# Fitting a nanobody to a mixed helical surface of a DUF7674 protein

A surface that interleaves nonpolar and charged side chains poses two problems at once. A binder must cover the nonpolar patches closely, yet avoid burying neighbouring charges without a partner. The largely helical site considered here, on a DUF7674 domain-containing protein from Bacteroidota, is such a surface. Every structure and reported effect below comes from computational prediction rather than measurement.

Target sequence: MNDFEKLDIFISKIVKDKLYEMVPEYSYYENEETGIYFFMNEFTSALIDEIEQSQSNKFIDNSFEFINSLGESHNLEIVNIVKVGVLEILYTSEKLKREKIEELLSEKLKPIFRSFSKYYY

Starting nanobody sequence: QVQLQESGGGLVQAGGSLRLSCAASGSISRGYAMGWYRQAPGKEREFVATIAGMVLIYYADSVKGRFTISRDNAKNTVYLQMNSLKPEDTAVYYCAVGNLFVSGGGFRPDYWGQGTQVTVSS

A model of the two together, with the target as the first chain:
């Protein structure tokens, strides 16, 4: 296993471990071997479903705290995971209002979220 | 399962351009990336480019600035615009779909096309 593969596994573990630490309400089958982007897409789908059913709850609050904390990373790969694994899915969801989602994002993530207007209506 | 069909290969003079297309049929899992690999005679198959979503794009160093990957979300189609072609770009080009991992070297294809020949003459 080369150094890039080792770093990839390590970064993926950090993100997954942080999700389970910060969002104990979220459950997932841990014995599935999936890429980190697919994993984060599944998390985001669950978050979207919860937002659609509820104005606010512990899962939603913890999820945005987690998302925003990853957005503060100086590691560009972690920021890319947030951008494509979470923000793009939130932006393109027909179930959500983009303005309401933007209000929940950190100041660092707001311009990244808005940038998807270049690709979507 | 996913079926991938490449098109757009052919013979071109050095300095020329080609545009490859790859149409996917069947269901593609959310979170999958699409991309291109190539294999020259006597060499191992090598990564060329990948795209996830509309914005996360990686290129091999050997093609940066000359090749552009893009996709049409409505049609599950990925494109590779190849400009300033060199004889060393001669290869069979394969479309691929799979999981994107953290680094650009973390694209792991699960599905492959049959390939399309690109030949760049001197």
């Amino acid at each position: 296993m080369n150094d890039f593969e080792k770093l990839d596994i390590f970064i993926s573990k950090i993100v997954k471990d942080k999700l389970y630490e910060m969002v104990p309400e979220y459950s997932y089958y841990e014995n599935e071997e999936t890429g980190i982007y697919f994993f984060m897409n599944e998390f985001t789908s669950a978050l979207i479903d919860e937002i659609e059913q509820s104005q606010s709850n512990k899962f939603i609050d913890n999820s945005f705290e987690f998302i925003n904390s990853l957005g503060e990373s100086h590691n560009l790969e972690i920021v890319n995971i947030v951008k494509v694994g979470v923000l793009e899915i939130l932006y393109t969801s027909e179930k959500l209002k983009r303005e309401k989602i933007e209000e929940l994002l950190s100041e660092k993530l707001k311009p990244i979220f808005r940038s998807f207007s270049k690709y979507y209506y | 399962q996913v079926q991938l069909q490449e098109s757009g290969g052919g013979l071109v003079q050095a300095g020329g351009s080609l545009r490859l297309s790859c149409a996917a049929s069947g269901s593609i899992s959310r979170g999958y990336a699409m991309g291109w690999y190539r294999q020259a005679p006597g060499k191992e198959r090598e990564f060329v480019a990948t795209i996830a979503g509309m914005v996360l794009i990686y290129y091999a160093d050997s093609v940066k600035g000359r090749f552009t990957i893009s996709r049409d979300n409505a049609k599950n189609t990925v494109y590779l615009q190849m400009n300033s072609l060199k004889p060393e770009d001669t290869a069979v080009y394969y479309c691929a779909v799979g999981n994107l991992f953290v680094s650009g070297g973390g694209f792991r294809p699960d599905y492959w096309g049959q390939g399309t020949q690109v030949t760049v003459s001197s």

Numbering is sequential along each chain and follows no antibody scheme. Initially, the nanobody's CDR1 loop meets target F38 and S45, CDR2 lies across target residues including Y37, V84, F116 and Y119, and CDR3 reaches target D8, I11 and Y37. Each step mutates the reference, meaning the best nanobody so far.

## Step 1: V to D at position 55, V to I at 102, S to R at 103

Predicted affinity following these mutations decreases, and they are dropped. In the reference, V55 lies against target K83, F116 and Y119, while V102 hydrogen-bonds through its backbone to target D8. The variant cannot be placed reliably. A carboxylate against aromatic rings may be costly, although the CDR3 mutations could also contribute.

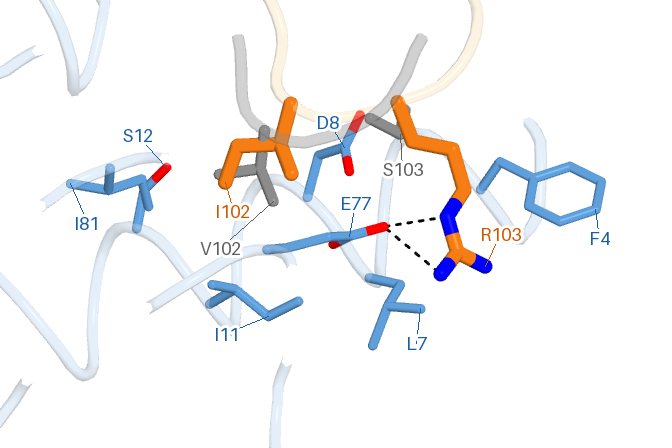
V to I at 102 and S to R at 103 near target F4, D8 and I11, with old side chains gray, new ones orange and target residues blue. Dashes in these pictures mark polar contacts in a single prediction; a bond that most other predictions lack is treated as absent in the text.

## Step 2: A to K at position 52, L to I at 100

This pair seems to hurt modelled binding and is rejected. A52 grazes target V84 and L100 rests on target Y37, but the variant's position is uncertain. Either a charge beside valine or altered branching against tyrosine could be responsible.

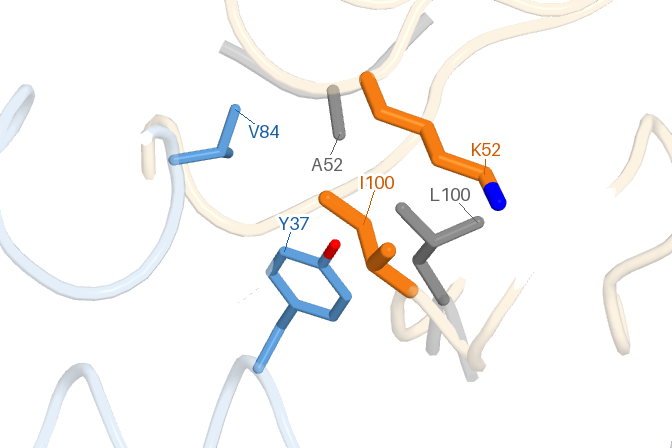
L to I at 100 and A to K at 52, with target Y37 and V84.

## Step 3: G to I at position 106

When isoleucine is introduced, the predicted complex is about as tight as before, so the reference stands. Glycine has no stable contact here in CDR3, whereas I106 touches target F4, and binder R108 gains a salt bridge to target E5. These additions bring no evident benefit.

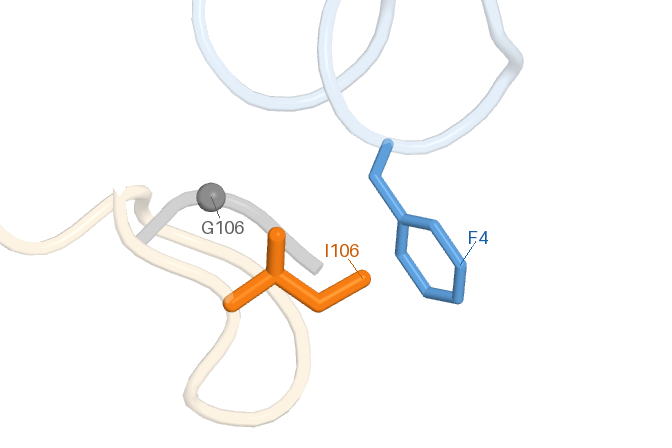
G to I at 106 beside target F4.

## Step 4: S to N at position 29, L to S at 100

Computed affinity following these mutations falls sharply, and neither is kept. S29 and L100 originally cover target F38 and Y37, respectively; no dependable binding mode remains. Serine offers a ring much less nonpolar surface than leucine, a plausible but unisolated cause.

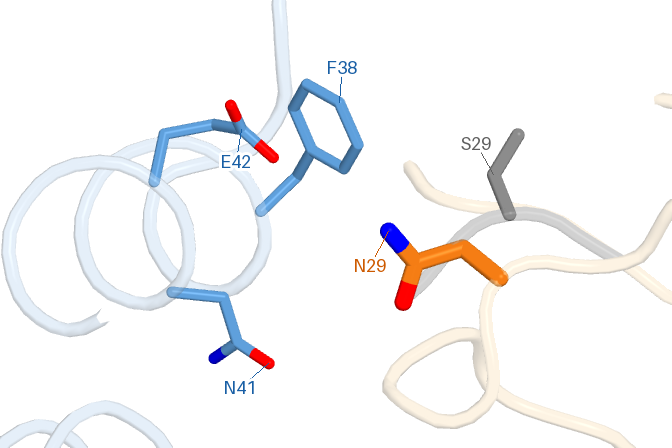
S to N at 29, overlaid on the earlier pose, with target F38, N41 and E42.

## Step 5: G to S at position 31, F to L at 101, V to F at 102

This combination seems to hurt predicted binding badly and is discarded. G31 skims target F38, F101 skims target D8, and V102 sits against target D8, I11 and E77. The variant has no convincing placement, so crowding by the new ring at 102 is only a conjecture.

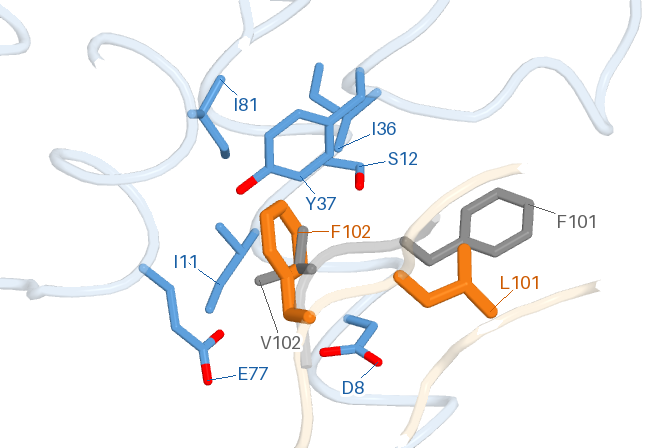
V to F at 102 and F to L at 101 near target D8, I11 and E77.

## Step 6: R to F at position 30, G to Q at 53, M to L at 54

When these are introduced, the modelled complex is much weaker, and the reference stays. Phenylalanine cannot reproduce the side-chain hydrogen bonding of R30, which bonds to target S45. Glutamine adds bulk near target V84 and E88, and leucine shortens the residue lying on target Y119 and Y120. Without a trustworthy structure, these effects cannot be separated.

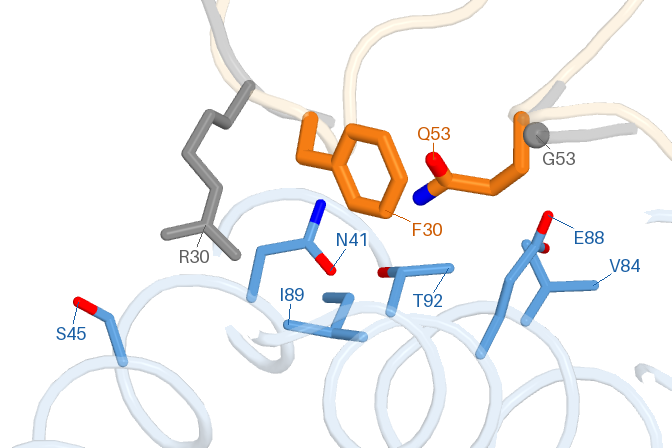
R to F at 30 and G to Q at 53, with target S45, V84 and E88.

## Step 7: L to T at position 100

Predicted affinity following this single mutation drops steeply, so leucine stays. Its packing on target Y37 gives way to an uncertain binding mode. Threonine is shorter, more polar and branched next to the backbone, which suggests that the tyrosine needs a partner with more nonpolar reach.

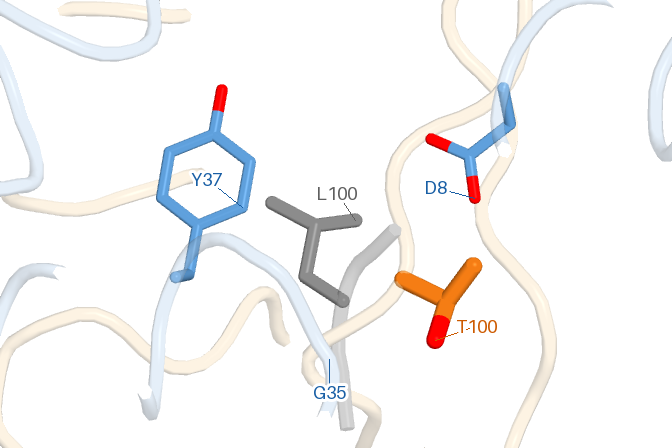
L to T at 100, with target G35 and Y37.

## Step 8: V to W at position 55

The tryptophan change seems to hurt computed binding and is set aside. Valine fits against target K83, F116 and Y119, whereas the variant has no reliable fit. Although indole suits aromatic neighbours chemically, it is probably too large for this space.

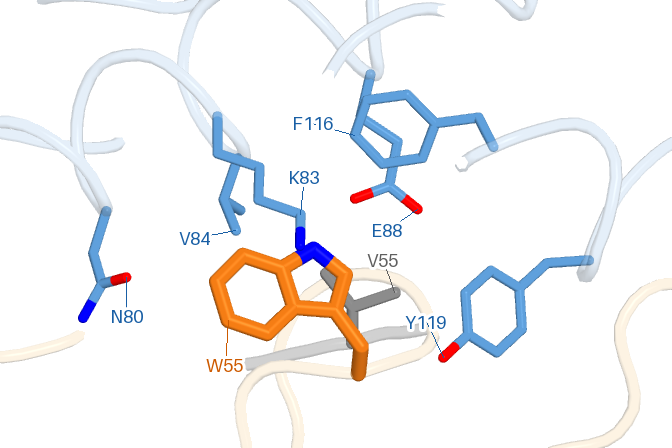
V to W at 55 among target K83, F116 and Y119.

## Step 9: L to W at position 100, S to W at 103

When both tryptophans are introduced, the predicted complex is weaker, and neither is retained. They replace the leucine on target Y37 and a serine that brushes target F4 and E77. The resulting arrangement is unresolved, and excess bulk at either position could be the cause.

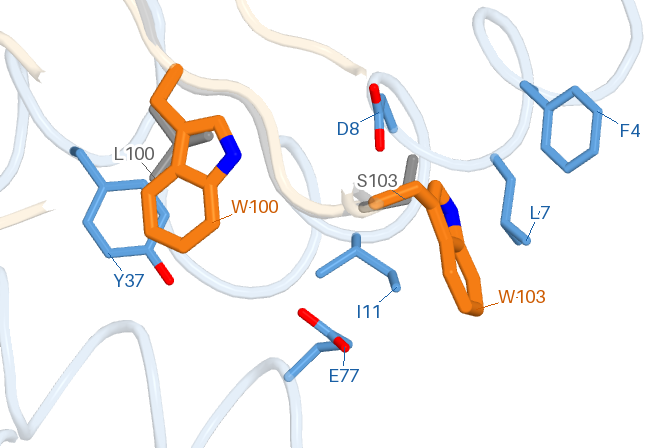
S to W at 103 and L to W at 100, with target F4, Y37 and E77.

## Step 10: S to L at position 29, G to N at 53, S to T at 103

Modelled affinity following these mutations decreases, leaving the reference unchanged. S29 lies on target F38, while G53 and S103 only graze the target. Each replacement is larger and may disturb a close approach, but the variant is placed too uncertainly to tell.

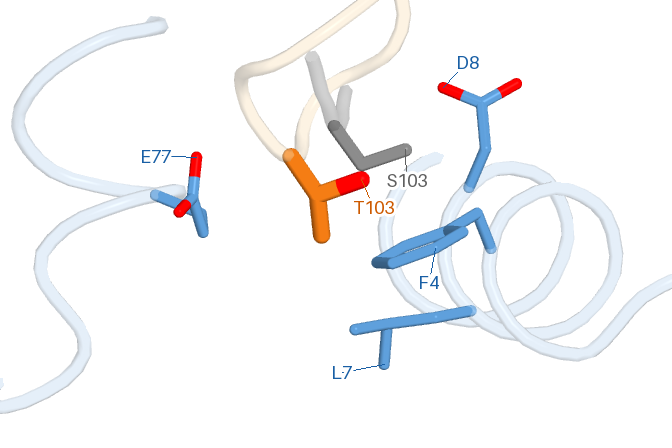
S to T at 103 near target F4, L7 and D8.

## Step 11: Y to Q at position 58, L to H at 100

This pair seems to hurt predicted binding severely and is dropped. Y58 has only marginal contact with target E77 and N80, and the variant yields no credible complex. Histidine again puts polarity where leucine covers target Y37, consistent with step 7, though losing Y58 may also matter.

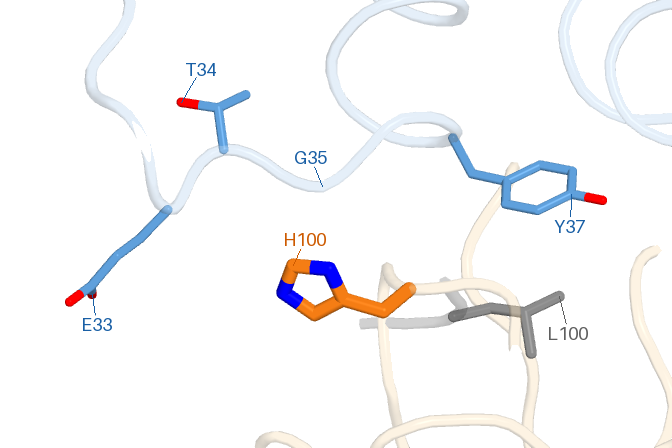
L to H at 100 near target G35 and Y37.

## Step 12: A to L at position 52, V to P at 55, N to S at 99

When these are introduced, the predicted complex is tighter, and it becomes the reference. Where alanine hardly reaches target V84, L52 packs against both V84 and Y37 of the target. P55 keeps valine's contacts and adds target V84. Meanwhile, S99 gives up asparagine's contact with target G35, and binder L100 slips off target Y37. Fuller nonpolar packing by CDR2 plausibly outweighs these losses, but no single mutation can take the credit.

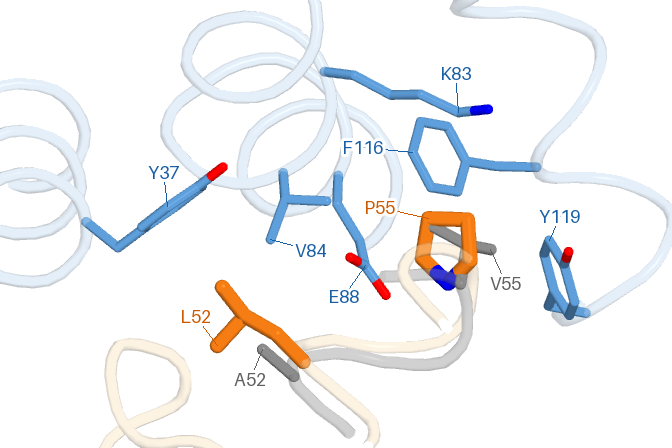
V to P at 55 and A to L at 52, with target Y37, V84 and F116.

## Step 13: V to A at position 102

Computed affinity following this mutation increases, and alanine is carried forward. In the current reference, V102 makes only glancing contact with target D8. A102 restores the backbone hydrogen bond to that residue and packs on it and on target I11. Binder L100 returns to target Y37, and binder S103 hydrogen-bonds to the backbone of target F4, although binder R30 leaves target T92. The smaller side chain probably lets CDR3 settle closer.

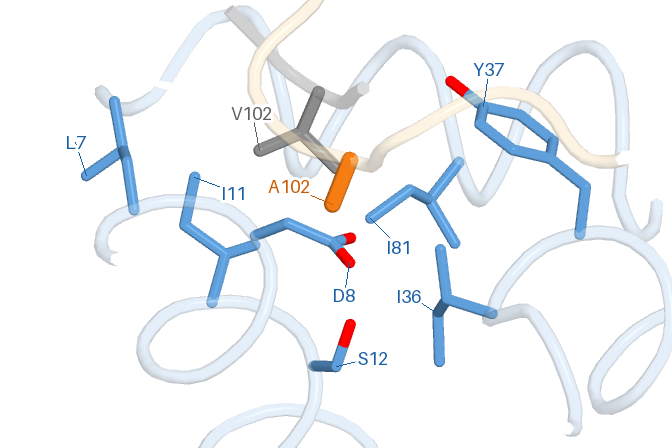
V to A at 102, with target D8, I11 and I81.

## Step 14: P to H at position 55, S to Q at 99, F to R at 101

This combination seems to hurt modelled binding greatly and is rejected. New polar contacts do form: H55 hydrogen-bonds to target K83, Q99 bonds to the backbone of target E33 and G35, and R101 makes a salt bridge with target D8. Binder Y32 also meets target F38. However, position 55 loses target V84, and position 101 loses target F4 and E5. The polar bonds may fail to repay the lost packing and the cost of shedding water.

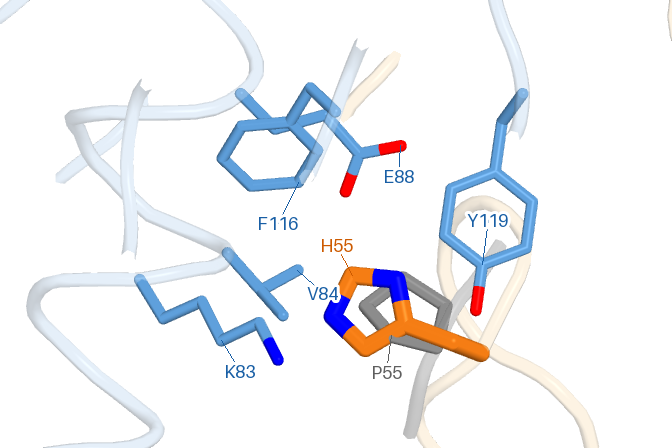
P to H at 55 among target K83, V84 and F116.

## Step 15: L to F at position 100, F to L at 101

When this exchange is introduced, the predicted complex is tighter, and it becomes the reference. F100 keeps the contact with target Y37, now between aromatic residues, while L101 retains target D8 but not F4 or E5. Binder S29 gains a hydrogen bond to target N41, and binder Y32 packs on target F38. Binder A102 trades packing on target D8 and I11 for target I81, and binder P55 leaves target Y119. The gain may come from the new ring or from this wider reseating.

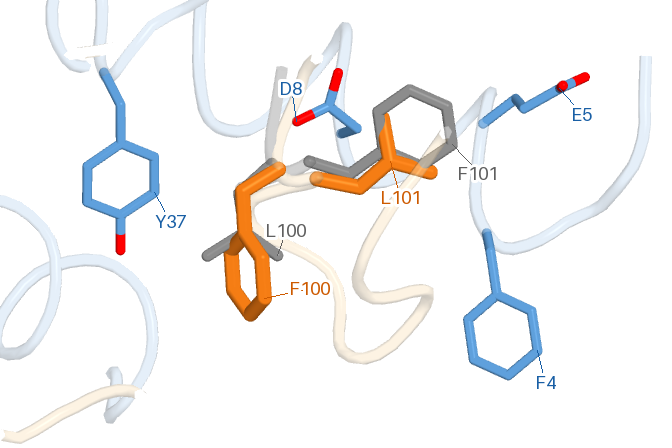
F to L at 101 and L to F at 100, with target F4, D8 and Y37.

## Step 16: L to A at position 52, G to N at 53, S to Q at 103

Predicted affinity following these mutations falls heavily, and they are discarded. The variant cannot be confidently positioned. Alanine removes the bulk that covers target Y37 and V84, asparagine may crowd target E88, and glutamine may not fit where S103 nestles against target F4, L7 and D8.

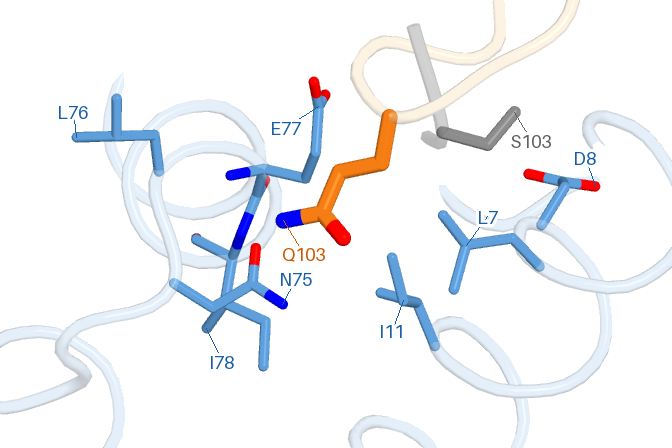
S to Q at 103, overlaid on the earlier pose, near target L7, D8 and E77.

## Step 17: G to L at position 31, L to Y at 52, G to L at 53

These changes seem to hurt computed binding substantially and are not kept. G31 passes close to target Y37, F38 and N41, and G53 to target V84 and E88, beside the packed L52. No reliable complex emerges. The glycines may provide clearance or backbone flexibility, and tyrosine may overfill position 52.

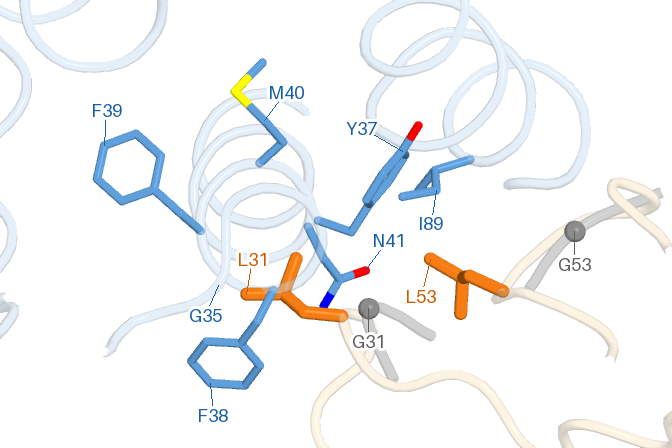
G to L at both 53 and 31, overlaid on the earlier pose, near target Y37, F38 and N41.

## Step 18: A to R at position 102, G to K at 104

When these are introduced, the predicted complex is far weaker, and the reference stands. A102 bonds to target D8 and touches target I81, while G104 skirts target F4 and E77. Despite the acidic neighbours, the more cationic variant finds no well-defined position, perhaps because long side chains prevent the loop's close approach.

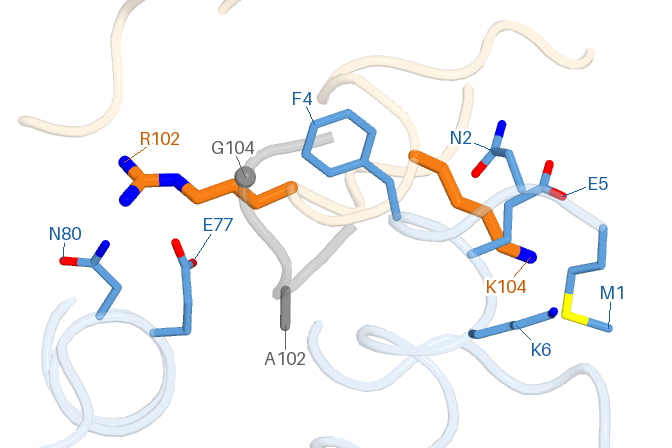
A to R at 102 and G to K at 104, overlaid on the earlier pose, near target F4, E5 and E77.

## What the target asks of a binder

The best design is that of step 15, which carries L52, P55, S99, F100, L101 and A102. Its interface is modelled confidently, and its predicted binding is far better than that of the starting nanobody.

Final sequence: QVQLQESGGGLVQAGGSLRLSCAASGSISRGYAMGWYRQAPGKEREFVATILGMPLIYYADSVKGRFTISRDNAKNTVYLQMNSLKPEDTAVYYCAVGSFLASGGGFRPDYWGQGTQVTVSS

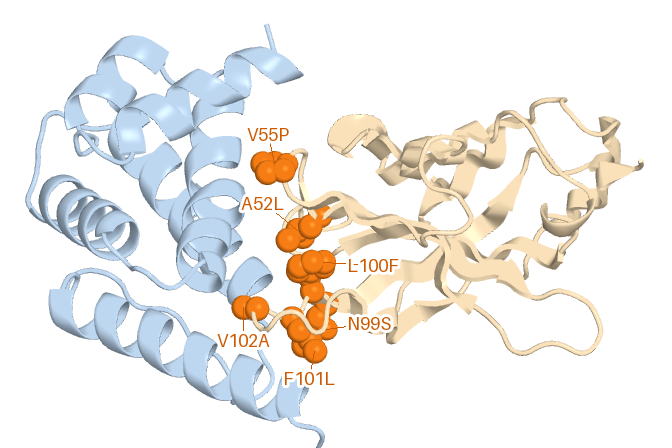
The final complex, with the target pale blue, the binder pale orange and side chains that differ from the start as orange spheres.

The predictions favor close nonpolar packing around target Y37 and V84, supplied by leucines at binder positions 52 and 56, a compact proline at 55, and phenylalanine or leucine at 100. Binder M54 extends this patch to target Y119 and Y120 while its backbone bonds to target E88.

Near target D8, they favor small residues: A102 hydrogen-bonds through its backbone, and S103 bonds to the backbone of target F4. Further hydrogen bonds join binder S29 and R30 to target N41 and T92, and binder R108 forms a salt bridge with target E5.

The clearest things to avoid are threonine at 100 and tryptophan at 55, each predicted to weaken binding on its own. Other polar residues at 100 and larger residues at 31, 53, 102, 103 and 104 are also disfavored, though that evidence comes mostly from combined mutations. Throughout, the predictions favor a close fit over added bulk or extra polar bonds.